A lone tryptophan sits on one of the strands that form the binding site of the target, a UPF0339 protein from Actinomycetes. The binder is an 81-residue minibinder. All structures and effects described here are predictions from a model, and none has been checked by experiment.

Target sequence: MGRENVSGGGTMAGKFELYTDKAGKYRWRLKAGNGEIIAVGEAYESRAGCMNGIESVKRNAPLAEVKELMPH

Starting binder sequence: SNLVILPFRSAAQVPGIIEEVRRRGQVLVNIATDDPRDIEAFLRALREELGVDEEFADEVREIVRERGPGLLLPLRRPPRQ

Modelled complex:
């Protein structure tokens, strides 16, 4: 599957989409360049809160530790 | 101050995931299983422990059913917890 085209010219960046739900709260999702939804956020009470949530992920994801939780 | 990524591979991890959300305030969960029993246990805990609404839970269920593992979910500690 050619989801991650890292060559020049045809590279498609992923996109954060901000939208409102039925209750009027704010949510975001992240789509890959091929349109696949790869992340979804839970609701925020305000647009600013939602935008801050997106920015927090963008700022912190490169530094994030993958932590394997053991079942035992 | 740091966001962690927690792979979710089985229902046995659910209590640990909830603990990490509460301790850190926010985590990023990677859905690494498509077993319906694991997914339902996880979604039940999100609703009961973190106050996630049914619309969000339904969306997660549908995405996993249609596309399998891989989805990333930022989860937050609810207010008044």
């Amino acid at each position: 599957m050619g989801r991650e085209n890292v060559s020049g010219g045809g590279t498609m960046a992923g996109k954060f989409e901000l939208y409102t739900d039925k209750a009027g709260k704010y949510r975001w999702r992240l789509k890959a360049g091929n349109g696949e939804i790869i992340a979804v956020g839970e609701a925020y009470e305000s647009r600013a809160g939602c935008m801050n949530g997106i920015e927090s992920v963008k700022r912190n994801a490169p530094l994030a530790e993958v932590k394997e939780l053991m079942p035992h | 101050s740091n966001l962690v990524i927690l792979p979710f591979r089985s229902a046995a991890q659910v209590p640990g995931i909830i603990e990490e959300v509460r301790r850190r305030g926010q985590v990023l969960v990677n859905i690494a299983t498509d077993d319906p029993r694991d997914i339902e246990a996880f979604l039940r805990a999100l609703r009961e422990e973190l106050g996630v609404d049914e619309e969000f839970a339904d969306e997660v269920r549908e995405i996993v059913r249609e596309r399998g593992p891989g989805l990333l979910l930022p989860l937050r500690r609810p207010p008044r917890q």

In the starting complex, binder strand 1 pairs with the backbone of target E65 and K67, while strand 3 pairs with target I38 and V40 and reaches the tryptophan, W28. Binder helix 1 lies along the target's C-terminal tail, and helix 3 rests against its strands. Each variant is compared with its parent, the best design up to that point.

## Variant 1: L71F

L71F, in binder strand 3, scores far below the parent. The leucine packs against target I38 and A39, beside the paired backbones. With phenylalanine, the complex cannot be modelled with confidence, so there are no reliable new contacts to explain the loss. Leucine stays.

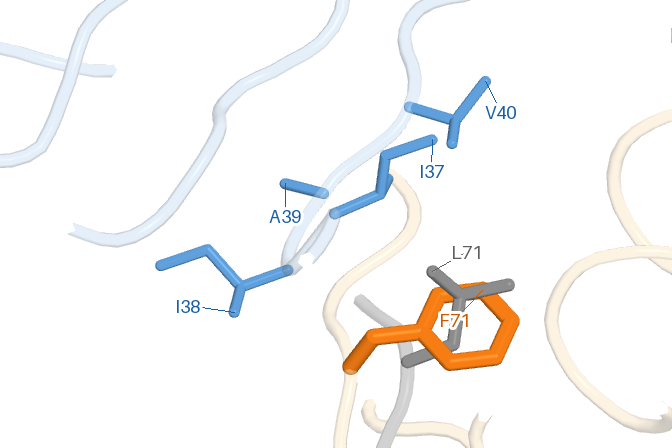
Binder substitution L71F, with the old side chain in gray, the new one in orange and target I37, I38, A39 and V40 in blue. Throughout, dashed lines are the polar contacts of just the one model drawn; only those that persist from model to model count as bonds in the text.

## Variant 2: L71V

L71V is expected to reduce affinity and is not kept. Valine is shorter than leucine and branches nearer the backbone, so it may reach target I38 and A39 less well. This is tentative, because the binder's placement is again uncertain.

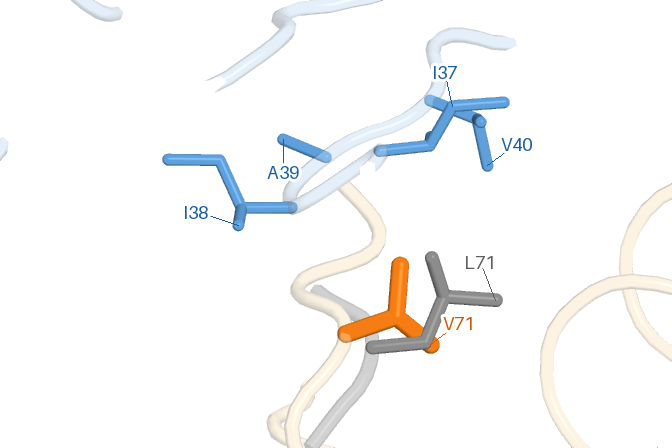
Binder substitution L71V beside target I37, I38, A39 and V40.

## Variant 3: L71M

L71M is predicted to be very harmful. Methionine is flexible and close to leucine in size, yet it too yields no dependable binding geometry. In this parent, hydrophobic character alone seems insufficient next to target I38 and A39, and L71 is retained.

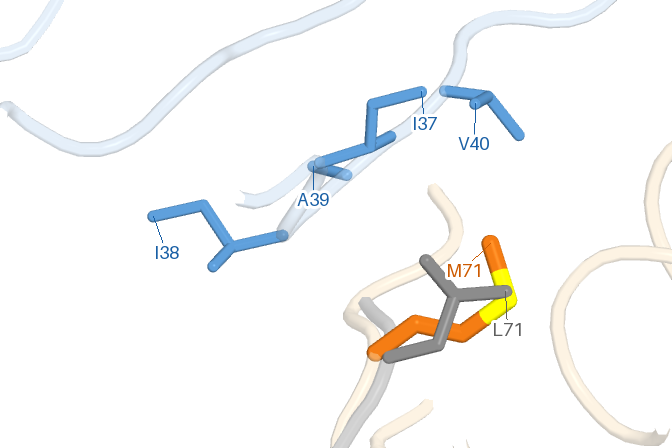
Binder substitution L71M with target I37, I38, A39 and V40.

## Variant 4: A12G

A12G, in binder helix 1, is expected to enhance affinity. Alanine rests against target P71, whereas glycine forms a backbone hydrogen bond with the terminal target residue, H72. Removing the methyl group may let the two main chains approach more closely. Elsewhere, binder E55 gains contact with target K22, and binder F56 with target R27, so the benefit need not be purely local. The substitution is carried forward.

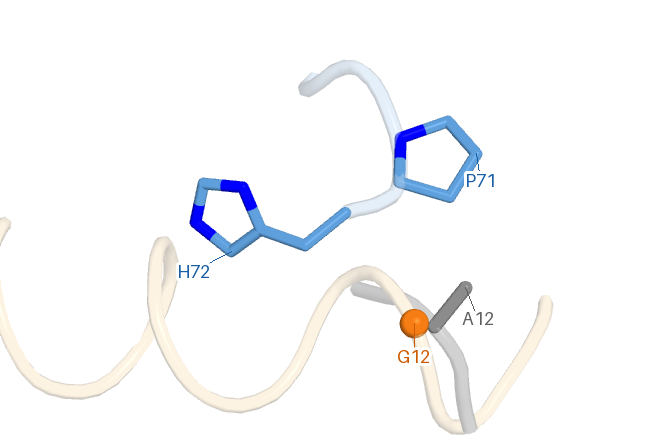
Binder substitution A12G near target P71 and H72.

## Variant 5: R24P

R24P scores about level with the parent. The arginine, in binder helix 1, lies near the similarly charged target K67, while proline has no lasting contact with the target. Binder L3 gains a backbone hydrogen bond to target E65, and binder E20 packs against target K67. Proline's cost in a helix may offset these gains, or they may simply matter little. R24 remains.

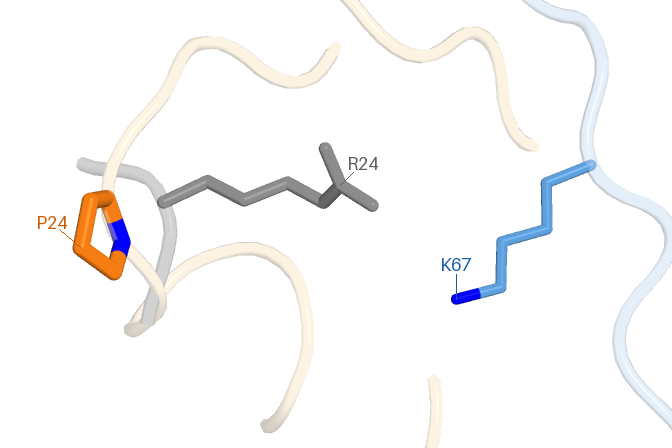
Binder substitution R24P and target K67.

## Variant 6: F56A

A large drop in affinity is expected from F56A. The ring extends from binder helix 3 over target R27, V40, G41 and E42, whereas alanine only grazes R27. Binder R76 also loses its hydrogen bond to the target A43 backbone, and new contacts from binder L3 and L73 do not compensate. The broad aromatic surface probably anchors this helix on the target's strands, and it is retained.

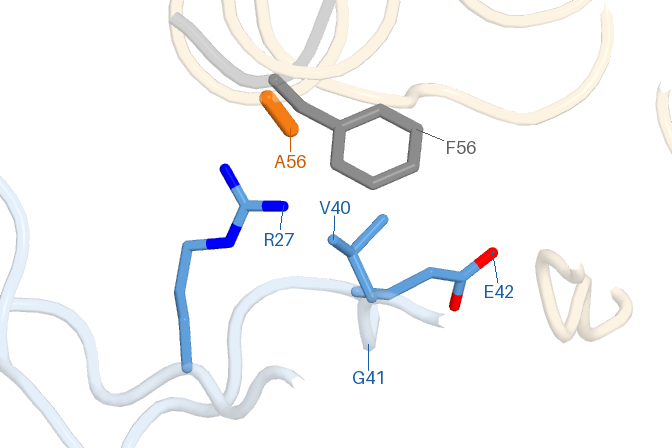
Binder substitution F56A against target R27, V40, G41 and E42.

## Variant 7: L72N

L72N, in binder strand 3, is predicted to be helpful. Asparagine preserves the leucine's backbone pairing with target I38 and V40 and its packing against A39, and adds a side-chain hydrogen bond to the I38 backbone. An amide suits a strand edge, where main-chain polar groups are accessible, and this extra bond plausibly accounts for the gain. The parent becomes A12G/L72N.

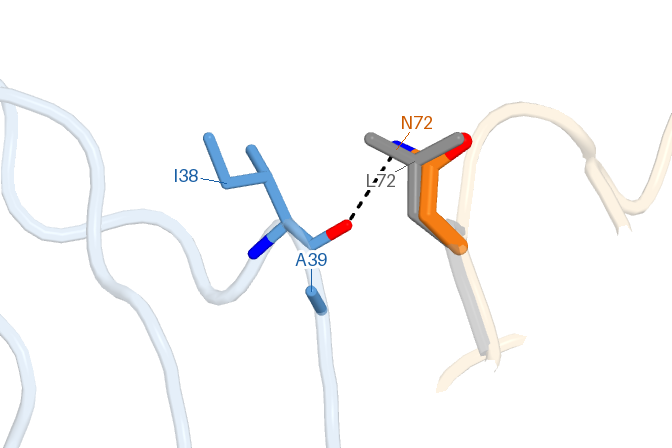
Binder substitution L72N beside target I38 and A39.

## Variant 8: E55N

E55N scores below the parent and is dropped. The glutamate, in binder helix 3, packs against target D21 and K22 and hydrogen bonds to the K22 backbone, despite sharing the charge of D21. The shorter asparagine only brushes target D21, A23 and R27, which suggests insufficient reach. The binder also loses the salt bridge from E59 to target R29 and the bond from R76 to target A43, although its R67 gains a salt bridge with target E36.

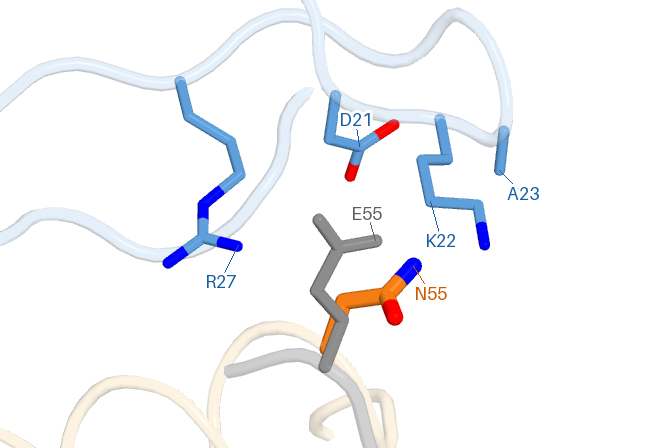
Binder substitution E55N among target D21, K22, A23 and R27.

## Variant 9: L3I

L3I, in binder strand 1, is expected to reduce affinity sharply. Both isomers lie against target N60 and A64, so the contacts do not explain the result. Branching closer to the backbone may fit poorly here, but that is conjecture. The parent keeps leucine.

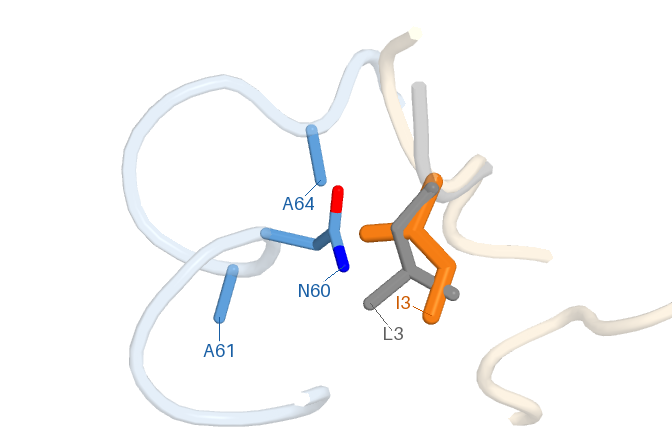
Binder substitution L3I with target N60, A61 and A64.

## Variant 10: E55Q

E55Q is predicted to be harmless but brings no gain, and it is not adopted. Glutamine gives up the contacts with target D21 and K22, escapes the charge repulsion and settles against target R27. Since it has the same amide as asparagine on a longer side chain, length appears to matter more than charge here.

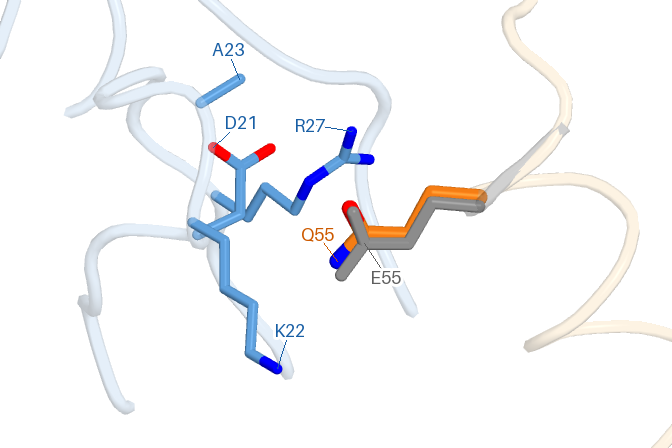
Binder substitution E55Q near target D21, K22, A23 and R27.

## Variant 11: R24K

With R24K, expected affinity is essentially unchanged. Unlike arginine, lysine does not stay near target K67, and it finds no other stable partner. Binder L75 loses its packing against target E42 without evident cost. As with proline, the result suggests that position 24 contributes little, and the parent stands.

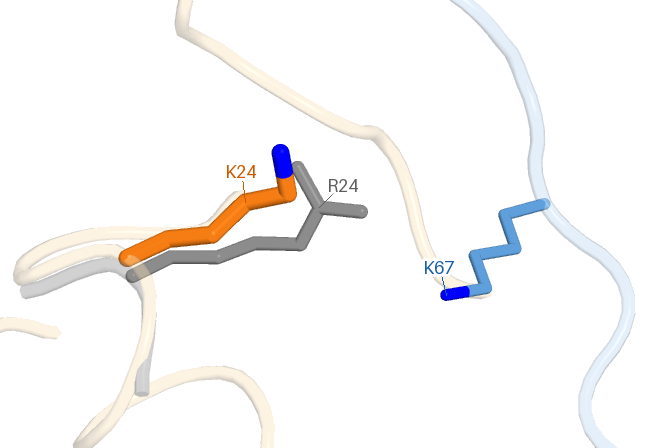
Binder substitution R24K and target K67.

## Variant 12: D53F

D53F, in the binder loop before helix 3, scores far below the parent. Aspartate forms a salt bridge with target R27, although it also sits near the acidic D21. Phenylalanine instead lies against target K25 and A43, and packing by binder V52, E55 and L75 is lost. The missing salt bridge is a likely cause, possibly compounded by a bulky ring disturbing the loop. D53 is kept.

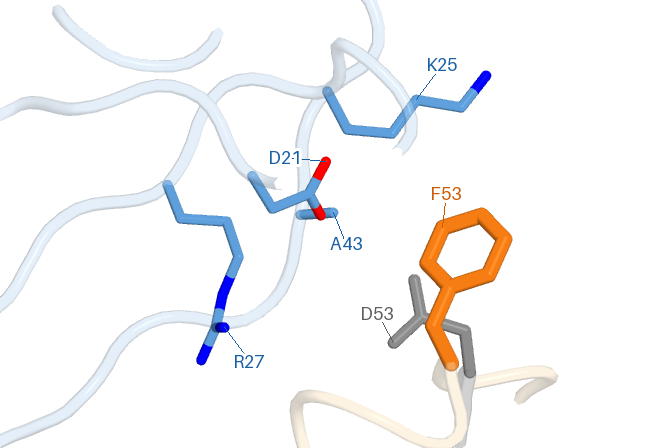
Binder substitution D53F among target D21, K25, R27 and A43.

## Variant 13: R76Q

R76Q is predicted to be strongly harmful and is discarded. In the parent, this strand 3 arginine packs against target E42 and Y44, forms a salt bridge with E42, and hydrogen bonds to Y44 and the A43 backbone. Its own backbone also bonds to E42. Glutamine makes only glancing contact with E42 and Y44, and neighbouring binder L75 loses its hold on E42. The shorter, neutral side chain apparently cannot sustain this network.

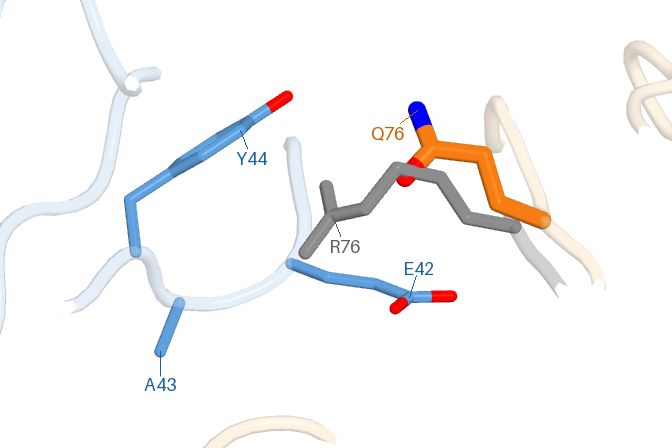
Binder substitution R76Q beside target E42, A43 and Y44.

## Variant 14: P74F

P74F, in binder strand 3, is expected to enhance affinity greatly. Both residues pack against target W28 and V57, but phenylalanine adds a backbone hydrogen bond with target V40. Proline lacks an amide hydrogen, so replacing it probably extends the strand pairing, while the larger side chain may also cover the tryptophan better. Binder R67 gains a salt bridge with target E36 as well. The parent becomes A12G/L72N/P74F.

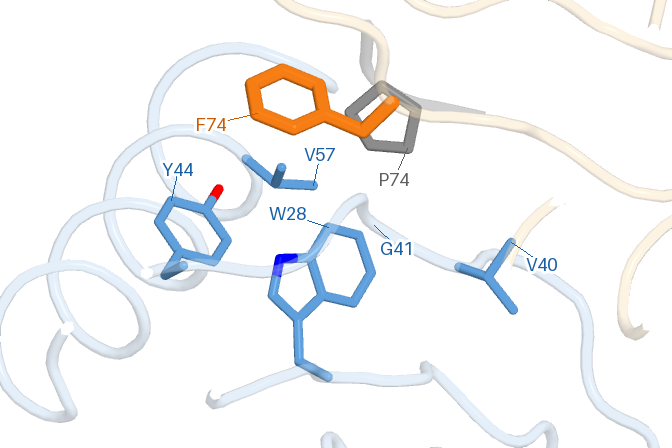
Binder substitution P74F with target W28, V40, G41, Y44 and V57.

## Variant 15: F74L

F74L scores about the same as the parent, which keeps phenylalanine. Leucine maintains both the packing against target W28 and V57 and the backbone bond to V40. An aromatic ring therefore seems unnecessary. Both residues offer hydrophobic bulk and a free backbone amide, and this comparison does not separate those contributions.

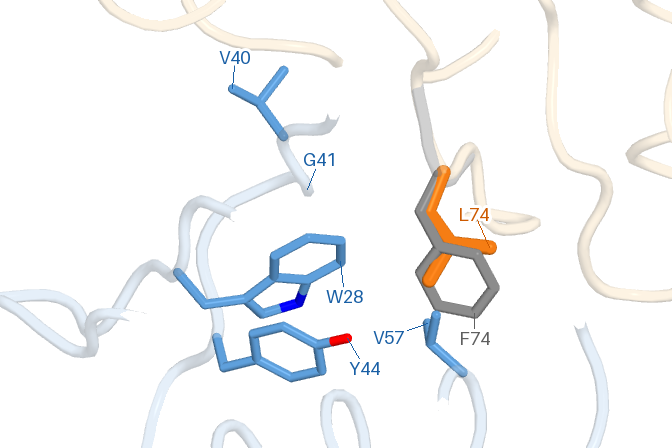
Binder substitution F74L with target W28, V40, G41, Y44 and V57.

## Variant 16: I63V

I63V, in binder helix 3, is predicted to be neutral. Valine still reaches target I37, so the extra carbon of isoleucine appears dispensable. Binder E55 shifts from target K22 toward R27, and binder E59 loses its salt bridge with that arginine, with no clear net effect. The substitution is not carried forward.

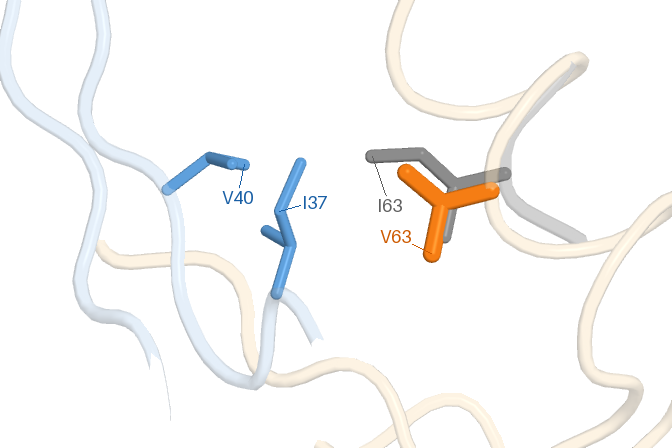
Binder substitution I63V near target I37 and V40.

## Variant 17: L71F

On the current parent, L71F leaves predicted affinity about where it was. Leucine now packs along target I37, I38, A39 and V40, whereas phenylalanine only skims I37 and I38. Binder R67 trades its bonds to target E36 and I37 for one to the G35 backbone, and binder E20 loses contact with target L69. The same substitution scores very poorly in the starting design, so the intervening changes may have made the interface more tolerant, though none can be singled out. Leucine stays.

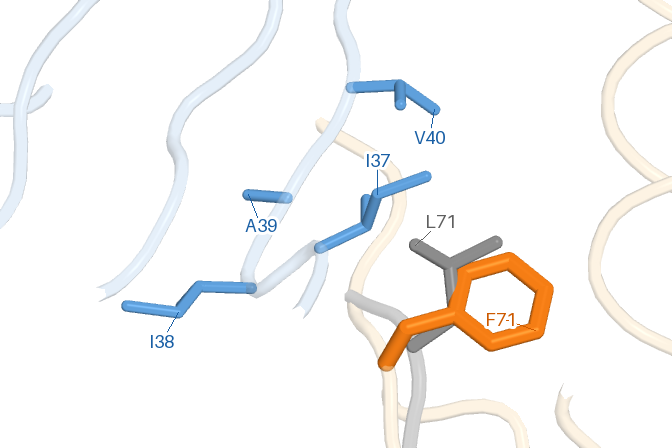
Binder substitution L71F beside target I37, I38, A39 and V40.

## Variant 18: E55Q

E55Q again scores level with its parent and is not kept. Glutamine exchanges the contacts with target D21 and K22 for packing against R27, as before. Binder E59 loses its salt bridge to target R27, and binder R67 its bond to the target I37 backbone, which suggests that neither link is critical.

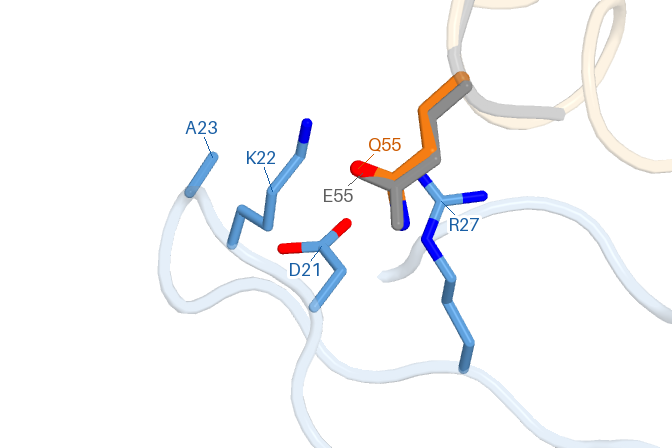
Binder substitution E55Q among target D21, K22, A23 and R27.

## Variant 19: E55Y

Little change in affinity is expected from E55Y. Tyrosine leaves target D21 and K22 to pack against Y19 and R27 and hydrogen bond with Y19, while binder E59 loses its salt bridge to target R27. The new contacts seem roughly to replace the old ones, consistent with a position that accepts varied side chains of sufficient reach. E55 remains.

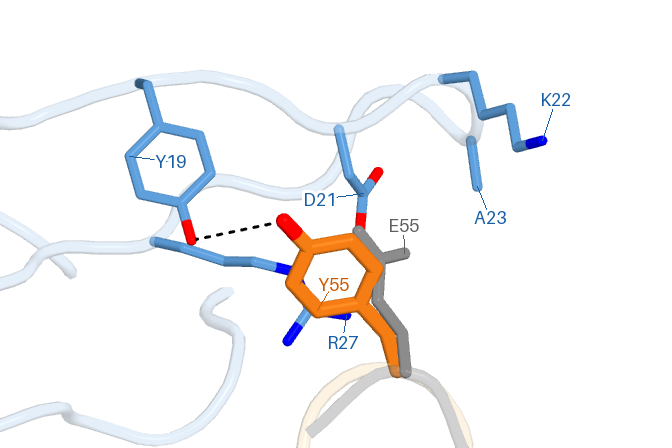
Binder substitution E55Y with target Y19, D21, K22, A23 and R27.

## The resulting design

The best design overall is A12G/L72N/P74F. It scores far above the starting binder, and its interface is predicted with confidence.

Final binder sequence: SNLVILPFRSAGQVPGIIEEVRRRGQVLVNIATDDPRDIEAFLRALREELGVDEEFADEVREIVRERGPGLNLFLRRPPRQ

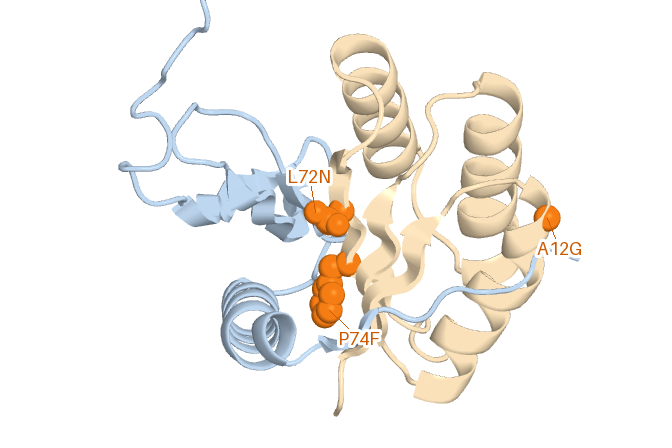
The whole final complex, with the target in pale blue, the binder in pale orange and the side chains that differ from the start as orange spheres.

## What the target asks of a binder

The predictions favor a binder strand that pairs closely with the target edge around I38 and V40. Binder position 74 does best with a hydrophobic residue, phenylalanine or leucine, that meets target W28 and V57 and can donate a backbone hydrogen bond. Asparagine at 72 adds a side-chain bond to the same edge, and arginine at 76 engages target E42, A43 and Y44. Leucine is the safest choice at binder 71, where phenylalanine is tolerated only in the improved background.

Around this strand, the models prefer a large aromatic side chain at binder 56, aspartate at 53 opposite target R27, leucine at binder 3, and glycine at 12 beside the target's tail. Binder position 55 accepts glutamate, glutamine or tyrosine, position 63 accepts isoleucine or valine, and position 24 is indifferent to the substitutions tried.

The binder choices predicted to be worth avoiding are proline at 74, shorter side chains at 55, 56 or 76, and a bulky hydrophobic residue in place of D53. Even conservative replacements for the leucines at 3 and 71 can carry a large cost in predicted affinity.